# Antibody Fv substitutions against a Leptospira YceI family protein

The target is a YceI family protein from Leptospira: MKYFALLFLISGITFTSAIRSESKRWTVNSGKVYFKSESSLETITGEGMTVSGWVDGKSKQIYIEVNLKDLKTPNRLQTSHLHDNYLETGLYPLAIFSGSVSEIKEQGEVKATGSLELHGKKKENVSLTGNLKKDSGSLELLSYFTIKLEDYNIQVPQLLIMKINPEIQVKVKLSLISE

The starting Fv, with each chain numbered sequentially rather than by an antibody scheme: VH: QVQLVQSGAEVKKPGSSVKVSCKASGGSLSNLVISWVRQAPGQGLEWMGWILPINGAANYAQKFQGRVIITADESSNTAYMELNSLKSEDTAVYYCAKANPPPGSSSIKGIQLYLDIWGQGTMVTVSS VL: DIVLTQTPLSLPVSLGDQASISCRSSQSLVNDFGDELLHWYLQKPGQSPKLLIYKNDYRYSGVPDRFSGSGSGTDFTLKISRVEAEDLGVYFCSQDLYKGRPTFGAGTKLELK

Modelled complex:
Amino acid sequence: MKYFALLFLISGITFTSAIRSESKRWTVNSGKVYFKSESSLETITGEGMTVSGWVDGKSKQIYIEVNLKDLKTPNRLQTSHLHDNYLETGLYPLAIFSGSVSEIKEQGEVKATGSLELHGKKKENVSLTGNLKKDSGSLELLSYFTIKLEDYNIQVPQLLIMKINPEIQVKVKLSLISE
Amino acid sequence: QVQLVQSGAEVKKPGSSVKVSCKASGGSLSNLVISWVRQAPGQGLEWMGWILPINGAANYAQKFQGRVIITADESSNTAYMELNSLKSEDTAVYYCAKANPPPGSSSIKGIQLYLDIWGQGTMVTVSS
Amino acid sequence: DIVLTQTPLSLPVSLGDQASISCRSSQSLVNDFGDELLHWYLQKPGQSPKLLIYKNDYRYSGVPDRFSGSGSGTDFTLKISRVEAEDLGVYFCSQDLYKGRPTFGAGTKLELK
Repeated sequence: MKYFALLFLISGITFTSAIRSESKRWTVNSGKVYFKSESSLETITGEGMTVSGWVDGKSKQIYIEVNLKDLKTPNRLQTSHLHDNYLETGLYPLAIFSGSVSEIKEQGEVKATGSLELHGKKKENVSLTGNLKKDSGSLELLSYFTIKLEDYNIQVPQLLIMKINPEIQVKVKLSLISE
Repeated sequence: QVQLVQSGAEVKKPGSSVKVSCKASGGSLSNLVISWVRQAPGQGLEWMGWILPINGAANYAQKFQGRVIITADESSNTAYMELNSLKSEDTAVYYCAKANPPPGSSSIKGIQLYLDIWGQGTMVTVSS
Repeated sequence: DIVLTQTPLSLPVSLGDQASISCRSSQSLVNDFGDELLHWYLQKPGQSPKLLIYKNDYRYSGVPDRFSGSGSGTDFTLKISRVEAEDLGVYFCSQDLYKGRPTFGAGTKLELK
């Protein structure tokens, strides 16, 4: 009887420590994606708001999905070209990042390594960085990175090569809530 | 965390040159943007130029164009700023400082120049 | 070049006071992502400058929450809710809207009365 009680105390301490490790899963509550092509002759900007996904604090996995169909630029004709000629969103409506993340802290830098699928092409070994800050019971994730259109088989017509920078600057801002 | 350690103070005569070193530790110089900023005694901060060591691109303030050379040596993990044809007005503390380019950036247009880590500064005195 | 005008140039305070420092830009500092590219540094006596606030209102890692940035476009403010002795020094604003031509403000010296 005495050895049973001691074993339970040791197990209880270990069990309590294991239970206090993470169980938090963060889901995207809202998101915004901005992009720009900054050339010497013209700057083209755009944005979209349909972002979903999650980050699992236990497994250190991340899955972010952007529905590209609501992407727009300030110019209606540019928006039509973006969808019909560049991204071909009727065929490839989603951009997907999936992979692993560094430790999730409520303030500071986070890193992610994984794959980015865009325009039907999947690029492996993509490394991204972001900053987290706490905001009234949620987390804000802010990330800046650059993509190359050629990596995703996105063609720029020769007549437009001086107006479109093939290196596209991207800003992502996400609101994450825990489950 | 990256640290930046600069070479020691120098006393120079007008017309000569100075070359200040900035050694990075705790991370590769190639993953950074290195800026050079000076401060004359009792004065404000003055931007001189910056370098992106991954491709060697450098940019210089117009005031220093033709007199300043900014370089980086990956093998020693060290950036350098050389200022030629020194004048007494060049008496200042010279700082190196870093920023982090966004992942995938390889051009001047995507660079962010808010400077999060600074070297200790190098006093350069130009006197006749 | 973009001119940054800081006011006041000298700000005498008592410990525990609220302090407010202005930086006015000769043109808008808003970029195509809607970021406000105005940054704040503190240089304590005998030290290198240290980053406090970037992109108007983002506190750098390790900066106390008594520091806050606000403003938009051309008019920016750094506030310190309760000045402590370690906050004394010279505050500089800086902009990087055009990456070949970043500039600094002239500085605001925060000092005891």

All structures and binding changes here are computed predictions, not measurements.

## 1. CDR-H3, CDR-L1 and the light-chain framework

Carrying heavy-chain P102I + P103K and light-chain F33L + Y54D, the binder is predicted to bind far worse than the starting sequence. The mutant has no reliable pose, so only the old contacts can guide us. Heavy-chain Pro102 rests on target Tyr144, while Pro103 lies against target Leu128, Thr129 and Phe145. Light-chain Phe33 bridges target residues 34–36 and 169–171, and Tyr54 merely grazes target Asn131. Loosening the proline-stiffened loop or losing the aromatic ring could each be costly, but their effects cannot be separated. The parent sequence stays.

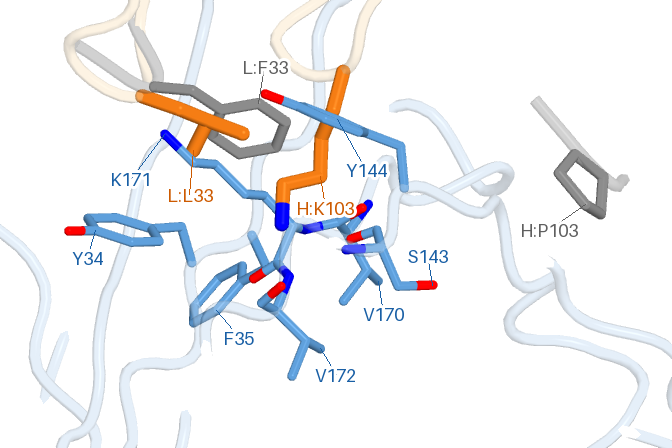
Heavy-chain P103K and light-chain F33L overlaid on the parent pose near target Tyr34, Tyr144 and Lys171, with old side chains gray, new ones orange and target residues blue. Throughout, dashed lines are the polar contacts of just the one model drawn; the description keeps to bonds found in a majority of the models.

## 2. Light-chain position 34

The light-chain G34E change is predicted to help binding greatly. Glycine at this CDR-L1 position makes no lasting contact. Glutamate reaches target Lys32 for a salt bridge, and both hydrogen-bonds to and lies against target Tyr34. The heavy-chain backbone at residues 103–105 also gains hydrogen bonding to target Thr146, suggesting that the whole Fv seats better. This mutant becomes the parent sequence.

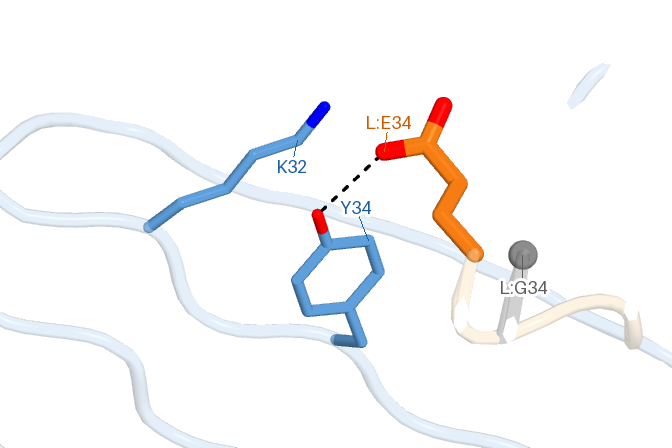
Light-chain G34E with target Lys32 and Tyr34.

## 3. Light-chain position 35

With light-chain D35Y, the modelled complex seems much more loosely bound. Asp35, in CDR-L1, forms a salt bridge with target Lys171 and sits against target Tyr144, hydrogen-bonding to it. Tyrosine yields no dependable pose, probably because it removes the charge and puts a bulky ring where a short carboxylate fits. We keep Asp35.

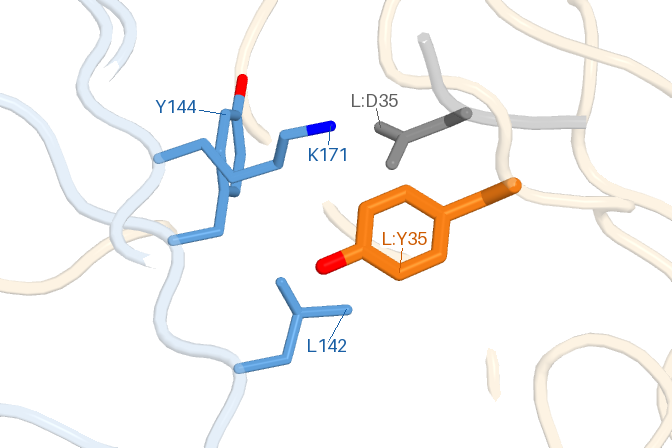
Light-chain D35Y with target Leu142, Tyr144 and Lys171.

## 4. CDR-H3 and several light-chain sites

Given heavy-chain Q112W and light-chain D35Y + Y54Q + R59N, the model would expect sharply diminished binding. In the parent sequence, heavy-chain Gln112 brushes target Tyr144, light-chain Tyr54 hydrogen-bonds to target Asn131, and light-chain Arg59 uses its backbone to bond with target Gln107. The mutant cannot be placed with confidence. Since D35Y alone does comparable damage, we learn little about the other substitutions, and none is kept.

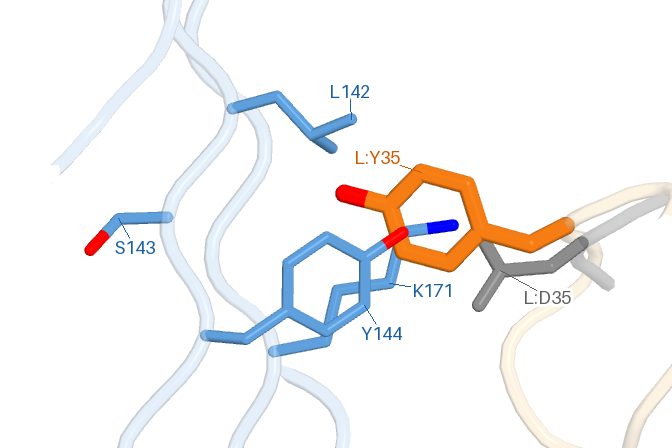
Light-chain D35Y overlaid on the parent pose beside target Leu142, Tyr144 and Lys171.

## 5. The CDR-H3 backbone and light-chain aspartates

Relative to the parent sequence, heavy-chain G104P + S105P with light-chain D35S + D57E makes the predicted interaction far weaker. No trustworthy pose emerges. Prolines restrict the backbone and lack an amide hydrogen, which may disturb the stretch bonded to target Thr146. Serine at light-chain 35 cannot form the salt bridge to target Lys171, while glutamate at 57 lengthens the acid that pairs with target Lys133. Serine is small, so lost charge is a plausible thread through the position 35 mutants, though it is not isolated here. The parent sequence is unchanged.

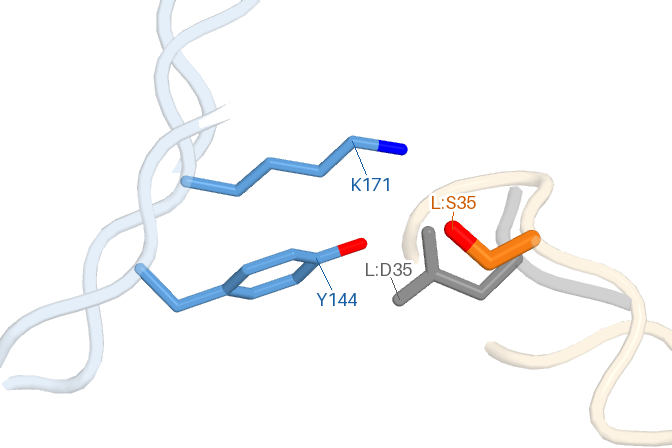
Light-chain D35S overlaid on the parent pose beside target Tyr144 and Lys171.

## 6. Light-chain position 58

Carrying light-chain Y58W, the binder is predicted to bind better than the parent sequence. Tyr58, in CDR-L2, lies on target Lys133 and Leu142 and hydrogen-bonds to Glu140. Tryptophan gives up that bond but covers all of those residues, along with target Asn131 and Leu132. The broader ring apparently repays the loss. Elsewhere, heavy-chain Gln112 settles against target Tyr144, and heavy-chain Ser106 loses its backbone bond to target Glu167. Trp58 is carried forward.

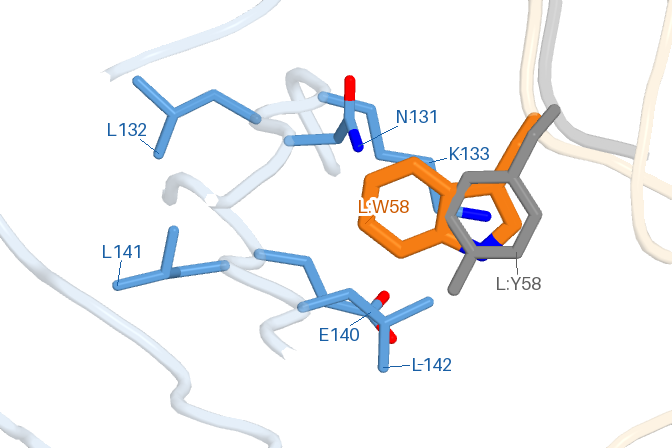
Light-chain Y58W with target Asn131, Leu132, Lys133, Glu140 and Leu142.

## 7. CDR-H3 and CDR-L2

The combined heavy-chain G104D + S107N and light-chain K55I + D57R change is predicted to hurt binding badly. Light-chain Lys55 packs against and hydrogen-bonds to target Tyr144, whereas isoleucine scarcely reaches it. Arginine at light-chain 57 replaces the salt bridge to target Lys133 with a backbone hydrogen bond and brings like charges together. Heavy-chain Asp104 and Asn107 do bond to target Thr146 and Glu167, respectively, but heavy-chain Pro102 and Pro103 lose packing. The losses seem to dominate, although no single substitution can be blamed. The mutant is set aside.

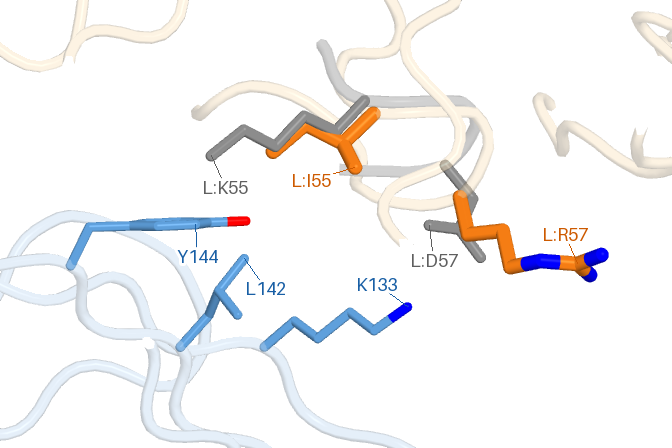
Light-chain K55I + D57R with target Lys133, Leu142 and Tyr144.

## 8. Heavy-chain position 109

With heavy-chain K109Y, the modelled complex seems about as tightly bound as before. Lys109, in CDR-H3, leans on target Glu38 and hydrogen-bonds to its backbone. Tyrosine spreads over target Glu38 and Ser39 and bonds to the Ser40 backbone instead. Heavy-chain Ser106 regains its backbone bond to target Glu167, while Gln112 loses its packing on target Tyr144. It looks like an even trade, and Lys109 stays.

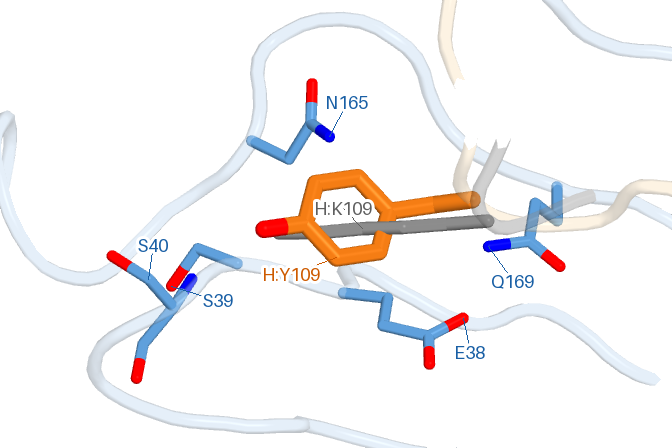
Heavy-chain K109Y with target Glu38, Ser39 and Ser40.

## 9. CDR-H3 and light-chain position 54

Given heavy-chain S106T + K109Y + D116E and light-chain Y54F, the model would expect improved binding. Heavy-chain Thr106 keeps serine's hydrogen bond to target Glu167 and adds one through its backbone, perhaps because its branched side chain steadies the loop. Tyr109 behaves as before, and position 116 stays out of steady contact. Light-chain Phe54 packs against target Asn131 where tyrosine hydrogen-bonded, and the light-chain Val63 backbone picks up target Gln107. Heavy-chain Gln112 again loses its packing. No substitution can claim the gain by itself, and all enter the parent sequence.

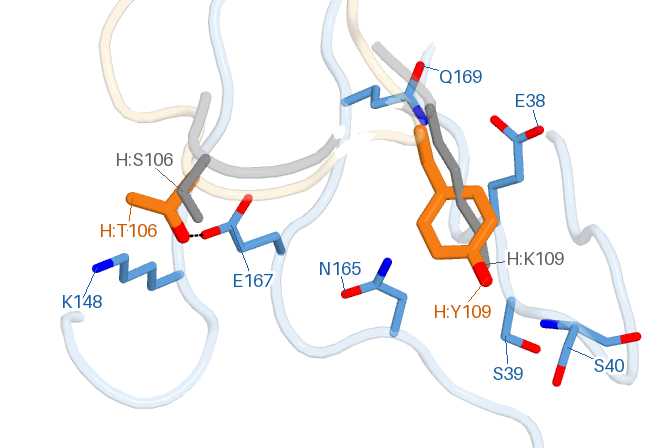
Heavy-chain S106T + K109Y with target Glu38, Ser39, Ser40 and Glu167.

## 10. Heavy-chain position 109

Relative to the new parent sequence, heavy-chain Y109K makes the predicted interaction neither appreciably stronger nor weaker. Lysine retains packing on target Glu38 but lets go of Ser39 and Ser40, while heavy-chain Gln112 returns to target Tyr144. This swap is neutral in both backgrounds, so the preceding gain probably comes from the other substitutions. Tyr109 remains.

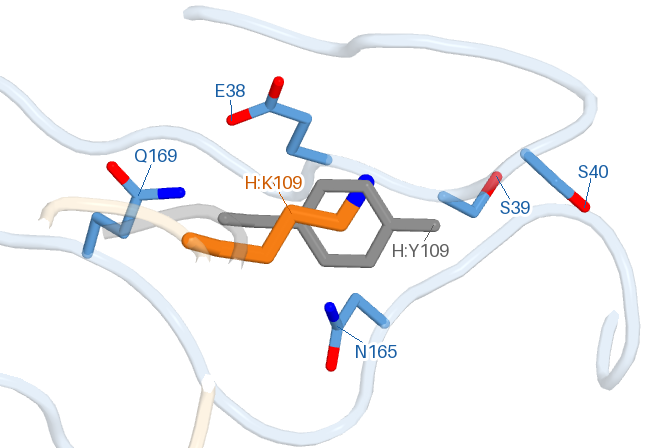
Heavy-chain Y109K with target Glu38, Ser39 and Ser40.

## 11. Light-chain position 34

Carrying light-chain E34I, the binder is predicted to bind worse than the parent sequence. Isoleucine only skims target Tyr34 and Lys171, forfeiting the salt bridge to Lys32 and the hydrogen bond to Tyr34. Taken with the glycine result, this suggests that the site needs glutamate's reach and carboxylate, beyond simply having a side chain. Glu34 is retained.

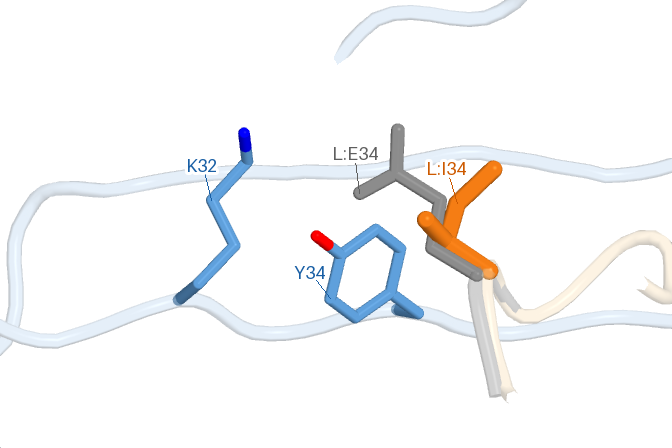
Light-chain E34I with target Lys32 and Tyr34.

## 12. Heavy-chain position 104

The heavy-chain G104Y change is essentially neutral for predicted binding. Tyrosine preserves glycine's backbone bond to target Thr146, adds packing on target Val126 and Ser127, and hydrogen-bonds to the Ser127 backbone. The contacts do not explain why these additions bring no gain. The parent sequence keeps Gly104.

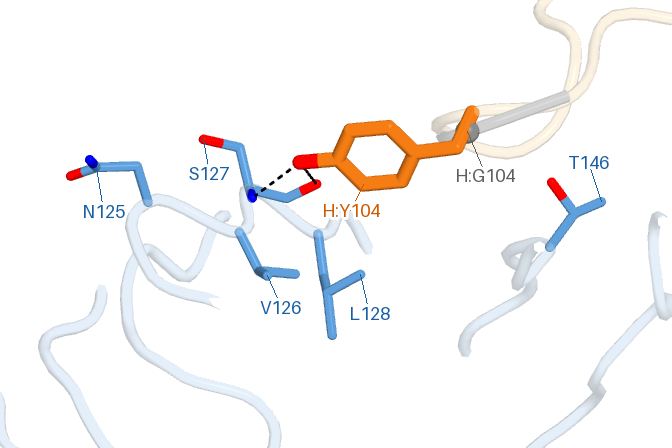
Heavy-chain G104Y with target Val126, Ser127 and Thr146.

## 13. Light-chain position 33

With light-chain F33V, the modelled complex seems more loosely bound. Phe33 nestles among target Tyr34, Phe35, Lys36, Tyr144, Gln169, Val170 and Lys171. Valine holds the backbone bond to Lys171 but packs only against that residue and Tyr34. It is hydrophobic, yet presumably too small to cover this surface, so Phe33 stays.

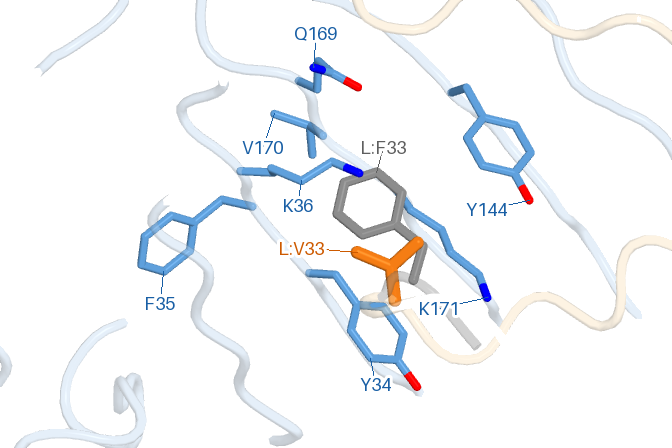
Light-chain F33V with target Tyr34, Phe35, Lys36, Tyr144, Gln169, Val170 and Lys171.

## 14. CDR-L1, CDR-L2 and the light-chain framework

Given light-chain D32M + F33G + F54Y + D57R, the model would expect greatly diminished binding. There is no convincing pose to inspect. In the parent sequence, light-chain Asp32 touches target Thr45 and forms a salt bridge with Lys36, while light-chain Asp57 pairs with target Lys133. The mutant discards both acids and the Phe33 ring, and restores the original tyrosine beside target Asn131. Several losses probably compound, and the parent sequence stands.

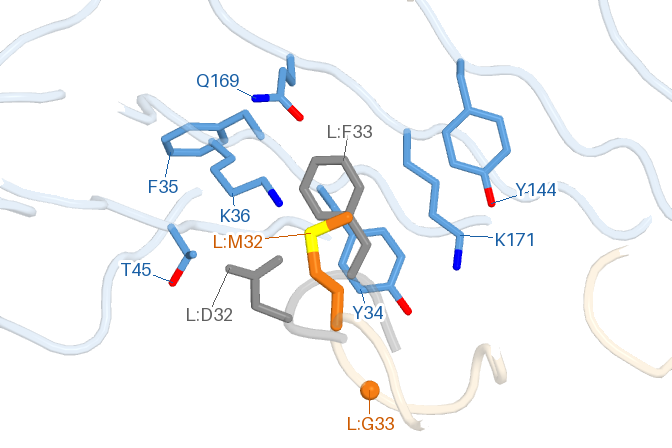
Light-chain D32M + F33G overlaid on the parent pose near target Tyr34, Lys36, Thr45 and Lys171.

## The resulting design

The best design is mutant 9, which carries heavy-chain S106T + K109Y + D116E and light-chain G34E + Y54F + Y58W. It has a confidently modelled interface and is predicted to bind far better than the starting Fv.

Its sequence: VH: QVQLVQSGAEVKKPGSSVKVSCKASGGSLSNLVISWVRQAPGQGLEWMGWILPINGAANYAQKFQGRVIITADESSNTAYMELNSLKSEDTAVYYCAKANPPPGSTSIYGIQLYLEIWGQGTMVTVSS VL: DIVLTQTPLSLPVSLGDQASISCRSSQSLVNDFEDELLHWYLQKPGQSPKLLIFKNDWRYSGVPDRFSGSGSGTDFTLKISRVEAEDLGVYFCSQDLYKGRPTFGAGTKLELK

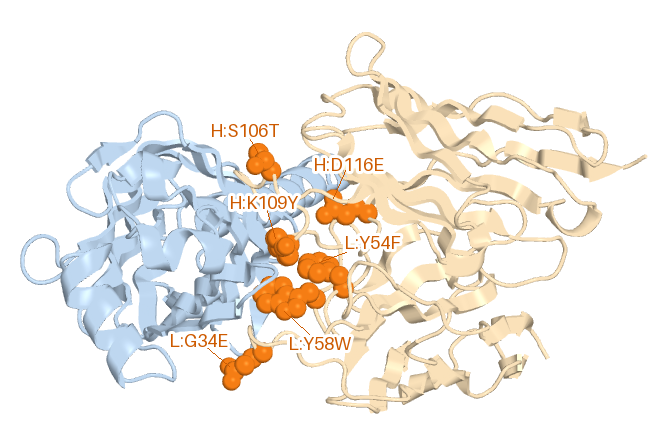
The final complex, with the target pale blue, the binder pale orange and side chains that differ from the start as orange spheres.

## What this target wants

The predictions favor acids facing the target's lysines. Light-chain Glu34 pairs with target Lys32, and light-chain Asp35 with target Lys171, both supported by single substitutions. Light-chain Asp32 and Asp57 pair with target Lys36 and Lys133, though they are tested only in combinations. Large aromatics are preferred at light-chain 33, beside target Tyr34 and Lys171, and at light-chain 58, where tryptophan covers target Lys133 and Leu142.

Target Tyr144 is a hub for light-chain Phe33, Asp35 and Lys55 and heavy-chain Pro102. Nearby, the modelled interface relies on the heavy-chain 103–105 backbone meeting target Thr146 and a small hydroxyl side chain at 106 meeting target Glu167. Heavy-chain 104 tolerates tyrosine, and 109 takes lysine or tyrosine, so extra contacts there need not mean better predicted binding.

The predictions argue against removing the light-chain acids or shrinking light-chain Phe33. Less certainly, they also disfavor a positive charge at light-chain 57, a hydrophobic replacement for light-chain Lys55, and adding or removing prolines at heavy-chain 102–105.